Side-chain preferences of a minibinder against a plasmid stabilization protein

The target was a plasmid stabilization protein. Its site was a mostly helical surface where nonpolar side chains lay among charged ones, and a 90-residue minibinder faced it mainly with beta strands. All structures and binding outcomes here were computed predictions, and none was measured.

Target sequence: MTHRVVFSEAAEKDLLDLLIYLVPQAGERIARAYVDRLIDYCSDFDTFPERGTRHDDVRPGLRTVGYRRRATIAFTIKDKTVTIVRIFHGGRDVILSDEDDAF

Starting binder sequence: EKKLYVVHIVNPKGKDLKTVKSKDPNFTVTAIDEDDGDGDEVTVPVNKKLLDSLSFPNRKNGNFSVSIATFLVKGKKGKLYKVIIVIVTR

The predicted pose of the binder on its target:
Amino acid sequence: MTHRVVFSEAAEKDLLDLLIYLVPQAGERIARAYVDRLIDYCSDFDTFPERGTRHDDVRPGLRTVGYRRRATIAFTIKDKTVTIVRIFHGGRDVILSDEDDAF
Amino acid sequence: EKKLYVVHIVNPKGKDLKTVKSKDPNFTVTAIDEDDGDGDEVTVPVNKKLLDSLSFPNRKNGNFSVSIATFLVKGKKGKLYKVIIVIVTR
């Protein structure tokens, strides 16, 4: 079964912020490659997206999964669509607010 | 049409000394490097002359276009600093 994977505006901004954060530490080539691999990993949620840890107490339908111990991907699944809601980096706990979706 | 300029100054040991974000392409970034205890100072005046002298190959990422240029700037005490300018266009 194949889902459509979309990134929210907030998740797109998170990816941009991650790229900007990584550039001085690892250089442009490595930073772009890391972000590209992370995007590819999220795109693979088109099959078997019901993975990771459920956080229905934070937001109904919310799930998280870790990526390479540096990033946490927050996403929802609805009507054959996987929405990447946020991408947190640096080992942060998932903290969502009503303003996350306004981004 | 909307542009954000992000400037990183990185010292010779790879430490990110300073990051400044601006929507205005005319601003100055100054960083102090205390790694060796000598307090070297580096200043980068960002303006049209500098930006036109650099190559910013575009790469789209969704609704954003991200261009990056890297160059060296000598501090007051002669150390070479890596300056990275990221231009985000929406």

Each round made an edit to the template, meaning the best design so far, and was judged against it. All edits were in the binder.

Round 1 tried p.Asp16Tyr, at a loop aspartate that rested against target Pro24. The result was a predicted loss, and the template stayed. The tyrosine variant could not be placed on the target with confidence, so its contacts offered no explanation.

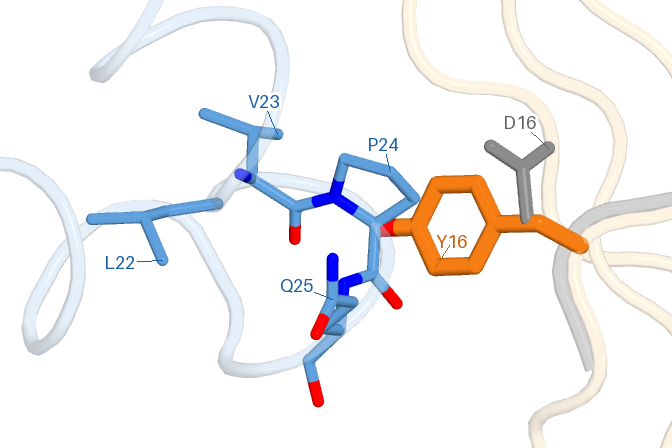
The p.Asp16Tyr variant laid onto the earlier design's pose near target Val23 and Pro24, with the old side chain gray, the new one orange and target residues blue. Here and below, any dashes link polar atoms that lie close in one sampled model; the text counts only contacts that most of the models share.

Round 2 made p.Pro57Ser in strand 5, where the proline had no consistent target contact. A large predicted gain made this the new template. Ser57 hydrogen-bonded to target Glu28 and Arg32, and its backbone also bonded to Arg32. Proline lacks both a hydroxyl and a backbone NH and fits strands poorly, so serine probably helped by adding polar partners and relaxing the strand.

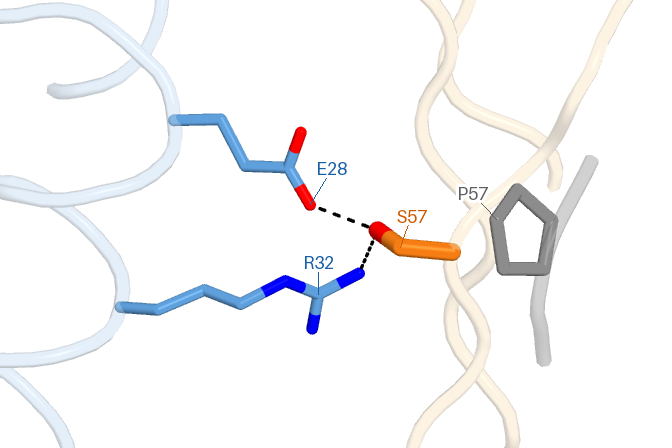
Binder edit p.Pro57Ser beside target Glu28 and Arg32.

Round 3 tested p.Val66Ala in strand 6. The valine touched target Leu19 and made a backbone hydrogen bond to target Arg32. The predicted loss was large, and valine stayed. Ala66 kept the backbone bond but no longer reached Leu19, which suggested that the nonpolar contact mattered. New packing between binder Arg59 and target Asp36 did not make up for it.

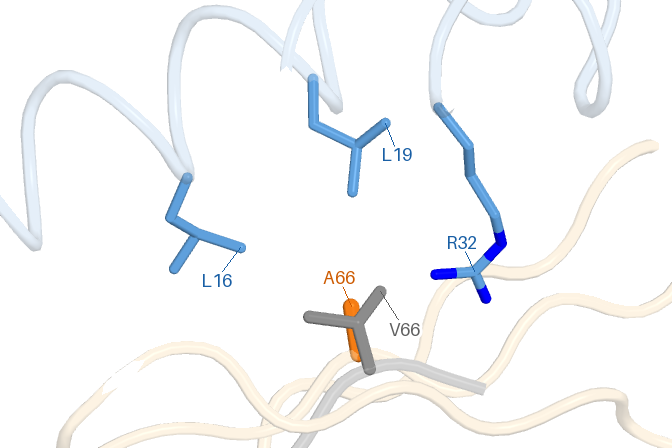
Binder edit p.Val66Ala with target Leu16, Leu19 and Arg32.

Round 4 introduced p.Gly62Leu at a loop glycine that only grazed target Glu12. It brought a predicted gain and was carried forward. Leu62 lay against target Phe7, Glu12 and Ile39, probably covering nonpolar surface that glycine had left open. Nearby, binder Asn61 gained a hydrogen bond to target Asp36 and binder Asn63 settled against Glu12, while binder Val10 and Arg59 lost their packing with target Pro24 and Arg32, respectively.

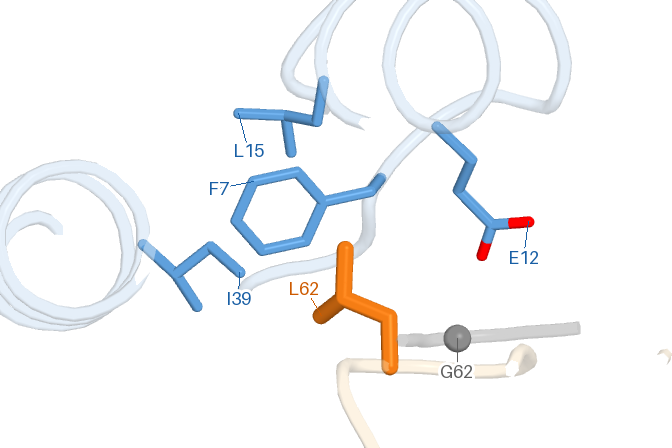
Binder edit p.Gly62Leu among target Phe7, Glu12, Leu15 and Ile39.

Round 5 made p.Asn61Leu in strand 5, replacing the asparagine that bonded to target Asp36 and touched target Ile39. The outcome was a predicted gain, and the edit joined the template. Leu61 nestled among target Leu15, Leu19, Val35 and Ile39, and the packing of binder Val10 and Arg59 returned. Filling this hydrophobic patch was apparently worth more than the hydrogen bond given up.

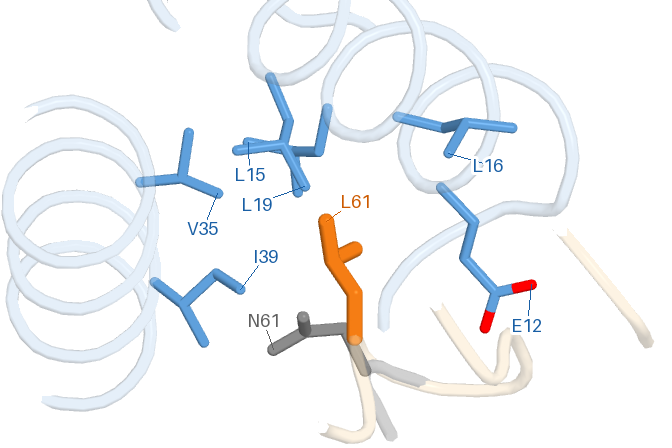
Binder edit p.Asn61Leu near target Leu15, Leu19, Val35 and Ile39, with the old binder laid onto the new pose.

Round 6 tried p.Arg59Gln in strand 5, where the arginine leaned on target Arg32, bringing positive charges close together. The prediction was essentially unchanged, so arginine stayed. Gln59 still touched Arg32 and hydrogen-bonded to target Asp36. Either the repulsion cost little, or something offset its removal.

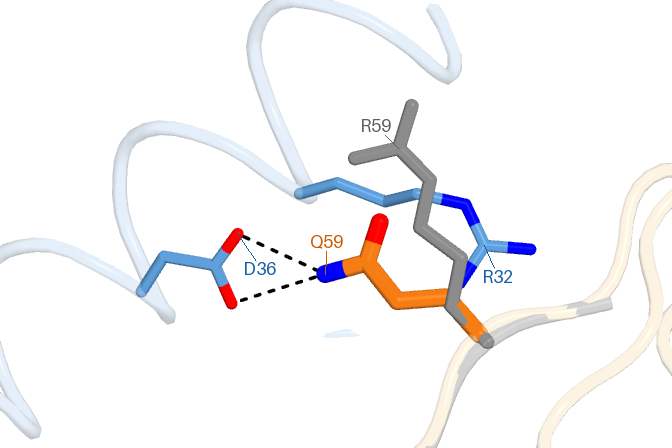
Binder edit p.Arg59Gln beside target Arg32 and Asp36.

Round 7 tested p.Phe64Tyr in strand 6, at a ring lying against target Glu12 and Leu16. Neither a gain nor a loss was predicted, and the template held. Tyr64 kept those contacts and also reached target Lys13. The shared aromatic ring probably did the useful work, with little added by the hydroxyl.

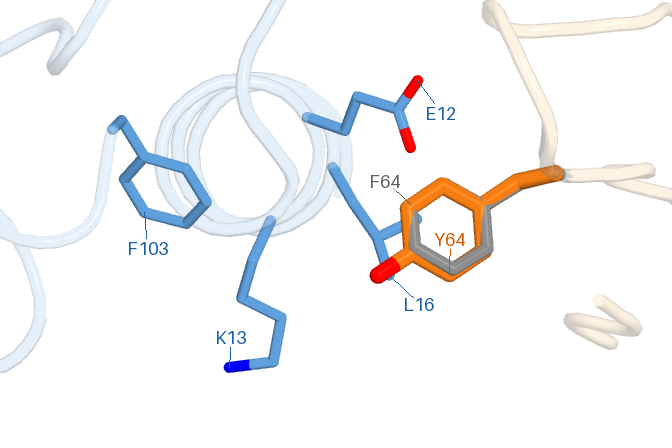
Binder edit p.Phe64Tyr with target Glu12, Lys13 and Leu16.

Round 8 made p.Lys23Ile at a loop lysine with no lasting hold on the target. The variant came out level and was set aside. Ile23 found no steady partner either, which likely explained the tie, although binder Leu61 exchanged target Ile39 for Leu16.

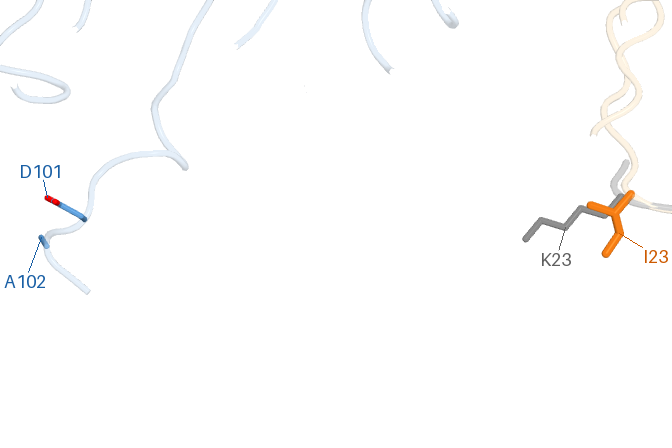
Binder edit p.Lys23Ile with target Asp101 and Ala102.

Round 9 introduced p.Ser67Ala in strand 6, where serine just brushed target Arg32. Predicted binding hardly moved, and serine remained. Alanine made similarly faint contact. Binder Ser57 lost its side-chain hydrogen bond to Arg32, hinting that this particular bond was dispensable.

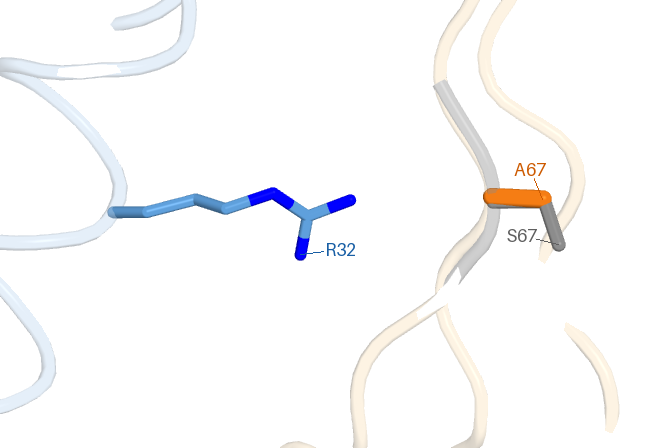
Binder edit p.Ser67Ala beside target Arg32.

Round 10 tried p.Leu4Val in strand 1, at a leucine without stable target contact. It was neutral in the prediction and was not kept. Valine did not engage the target either, so the smaller side chain presumably left the interface alone.

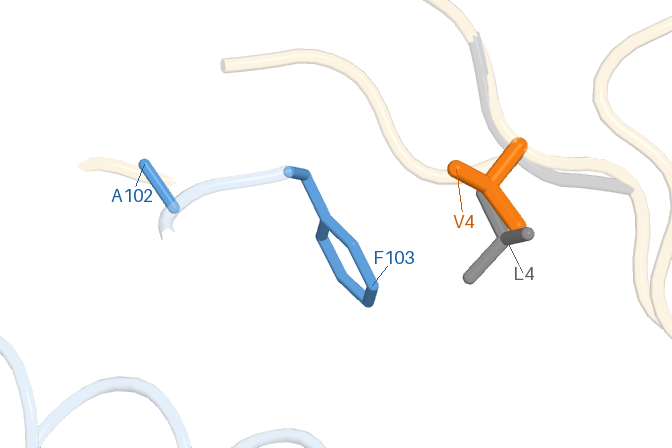
Binder edit p.Leu4Val with target Ala102 and Phe103.

Round 11 tested p.Thr89Val in strand 7, where threonine had no regular target partner. No appreciable change was predicted, and the template stood. Val89 also lacked a partner. Strand side chains alternate between faces, and neighbouring binder Val88 touched target Leu16, so position 89 probably pointed away.

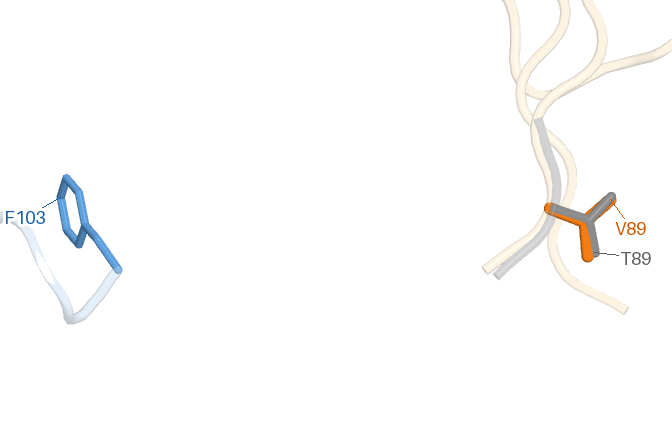
Binder edit p.Thr89Val with target Phe103.

Round 12 made p.Leu61Phe, at the strand 5 leucine seated among target Leu15, Leu19, Val35 and Ile39. A predicted loss followed, so leucine was retained. Phe61 kept those neighbours and added target Leu16, while binder Leu62 reached Leu15 and binder Ser57 lost its side-chain bond to target Arg32. That bond had gone without penalty in round 9, so a likelier cause was that the bulky, flat ring fitted the patch less well despite touching more of it.

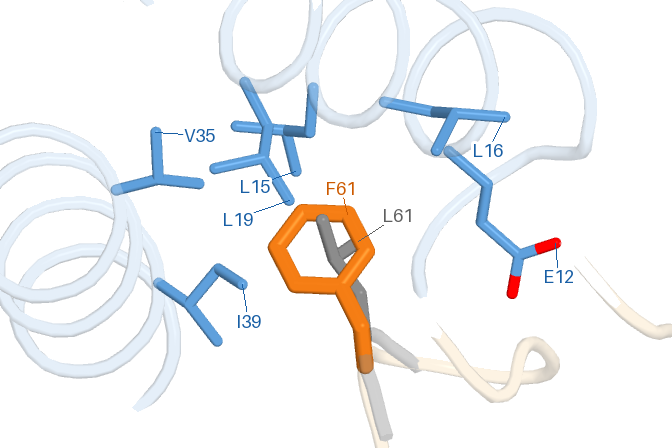
Binder edit p.Leu61Phe among target Leu15, Leu16, Leu19, Val35 and Ile39.

Round 13 tried p.Lys2Met in the loop at the binder's N terminus, where lysine made no persistent target contact. The variant tied with the template and was dropped. Methionine made none either, consistent with a position outside the interface.

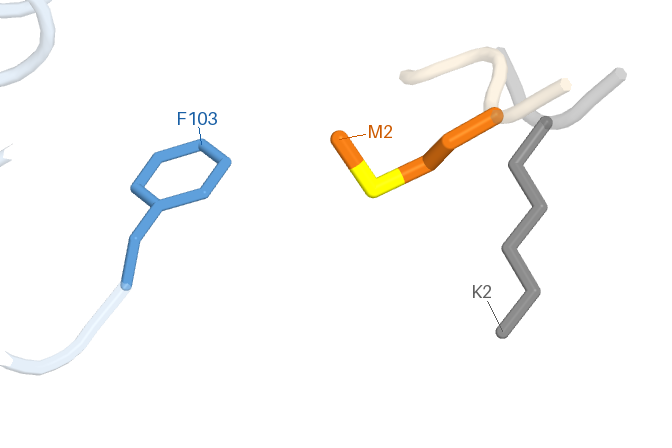
Binder edit p.Lys2Met with target Phe103.

Round 14 introduced p.Leu62Ile at the loop leucine covering target Phe7, Glu12 and Ile39. The prediction stayed about the same, leaving leucine in place. Isoleucine met the same residues, suggesting that this spot accepted either branching pattern in a nonpolar side chain of that size.

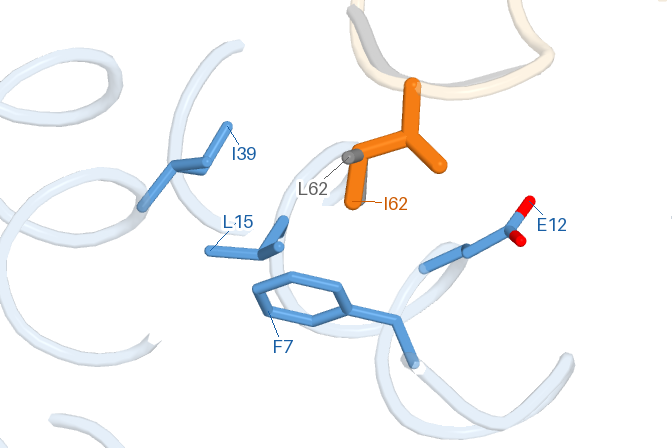
Binder edit p.Leu62Ile near target Phe7, Glu12 and Ile39.

Round 15 tested p.Ile68Val in strand 6, where isoleucine contacted target Glu28 and Arg32. There was no clear predicted gain or loss, and isoleucine stayed. Val68 touched only Glu28, binder Ser57 lost its side-chain bond to Arg32, and binder Leu61 traded target Leu15 and Ile39 for Leu16. The interface seemed able to absorb these shifts.

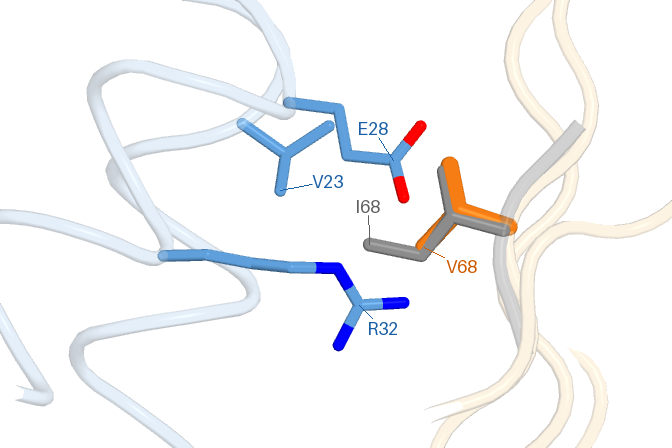
Binder edit p.Ile68Val with target Val23, Glu28 and Arg32.

Round 16 made p.Val66Leu, at the strand 6 valine that met target Leu19 and bonded through its backbone to target Arg32. It produced a large predicted loss and was rejected. Leu66 still touched Leu19, but the backbone bond disappeared, as did the bonds from binder Ser57 to Arg32 and the contact of binder Leu61 with target Val35. Instead, the backbone of binder Lys60 bonded to Arg32, Leu61 reached target Leu16, and binder Arg90 lay against target Glu9. The longer side chain probably pushed the strands out of their close fit.

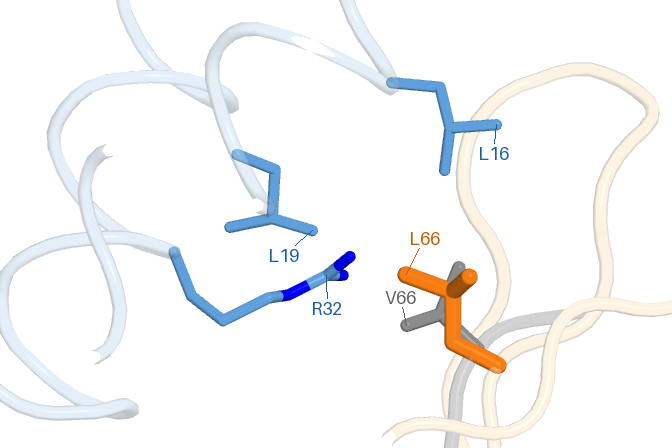
Binder edit p.Val66Leu with target Leu16, Leu19 and Arg32.

The best design overall was p.Pro57Ser + p.Asn61Leu + p.Gly62Leu, which showed a large predicted gain over the start and had a confidently modelled interface.

Final binder sequence: EKKLYVVHIVNPKGKDLKTVKSKDPNFTVTAIDEDDGDGDEVTVPVNKKLLDSLSFSNRKLLNFSVSIATFLVKGKKGKLYKVIIVIVTR

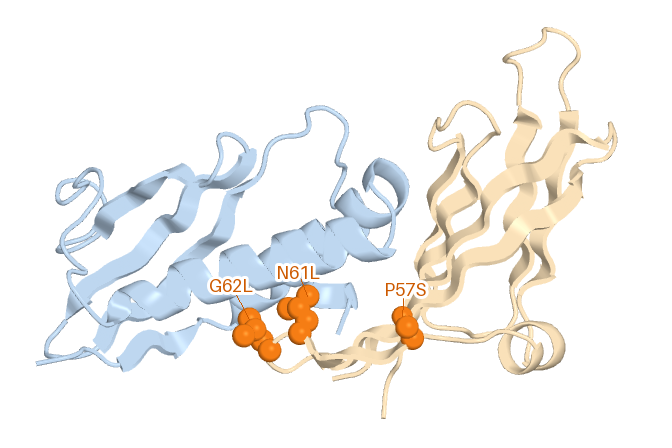
The whole final complex, with the target pale blue, the binder pale orange and side chains that differ from the start as orange spheres.

The predictions favored a binder that covered the target's hydrophobic patch with well-sized aliphatic side chains. That meant leucine at binder position 61 against target Leu15, Leu19, Val35 and Ile39, leucine or isoleucine at 62 against target Phe7 and Ile39, and valine at 66 against target Leu19. They also favored serine at binder position 57, facing target Glu28 and Arg32, with the backbones of 57 and 66 hydrogen-bonded to that arginine. Binder position 64 accepted phenylalanine or tyrosine, 68 isoleucine or valine, and 59 arginine or glutamine.

Binder Val6, His8, Val10, Ile84 and Val88 covered the target from Leu16 to Pro24, and binder Asn63 and Arg90 made polar contacts around target Glu9 and Glu12, but none of these was varied. Edits at positions with little or no target contact made no appreciable difference. The binder choices to avoid, by these predictions, were proline at 57, asparagine or phenylalanine at 61, glycine at 62, tyrosine at 16, and either shrinking Val66 to alanine or enlarging it to leucine.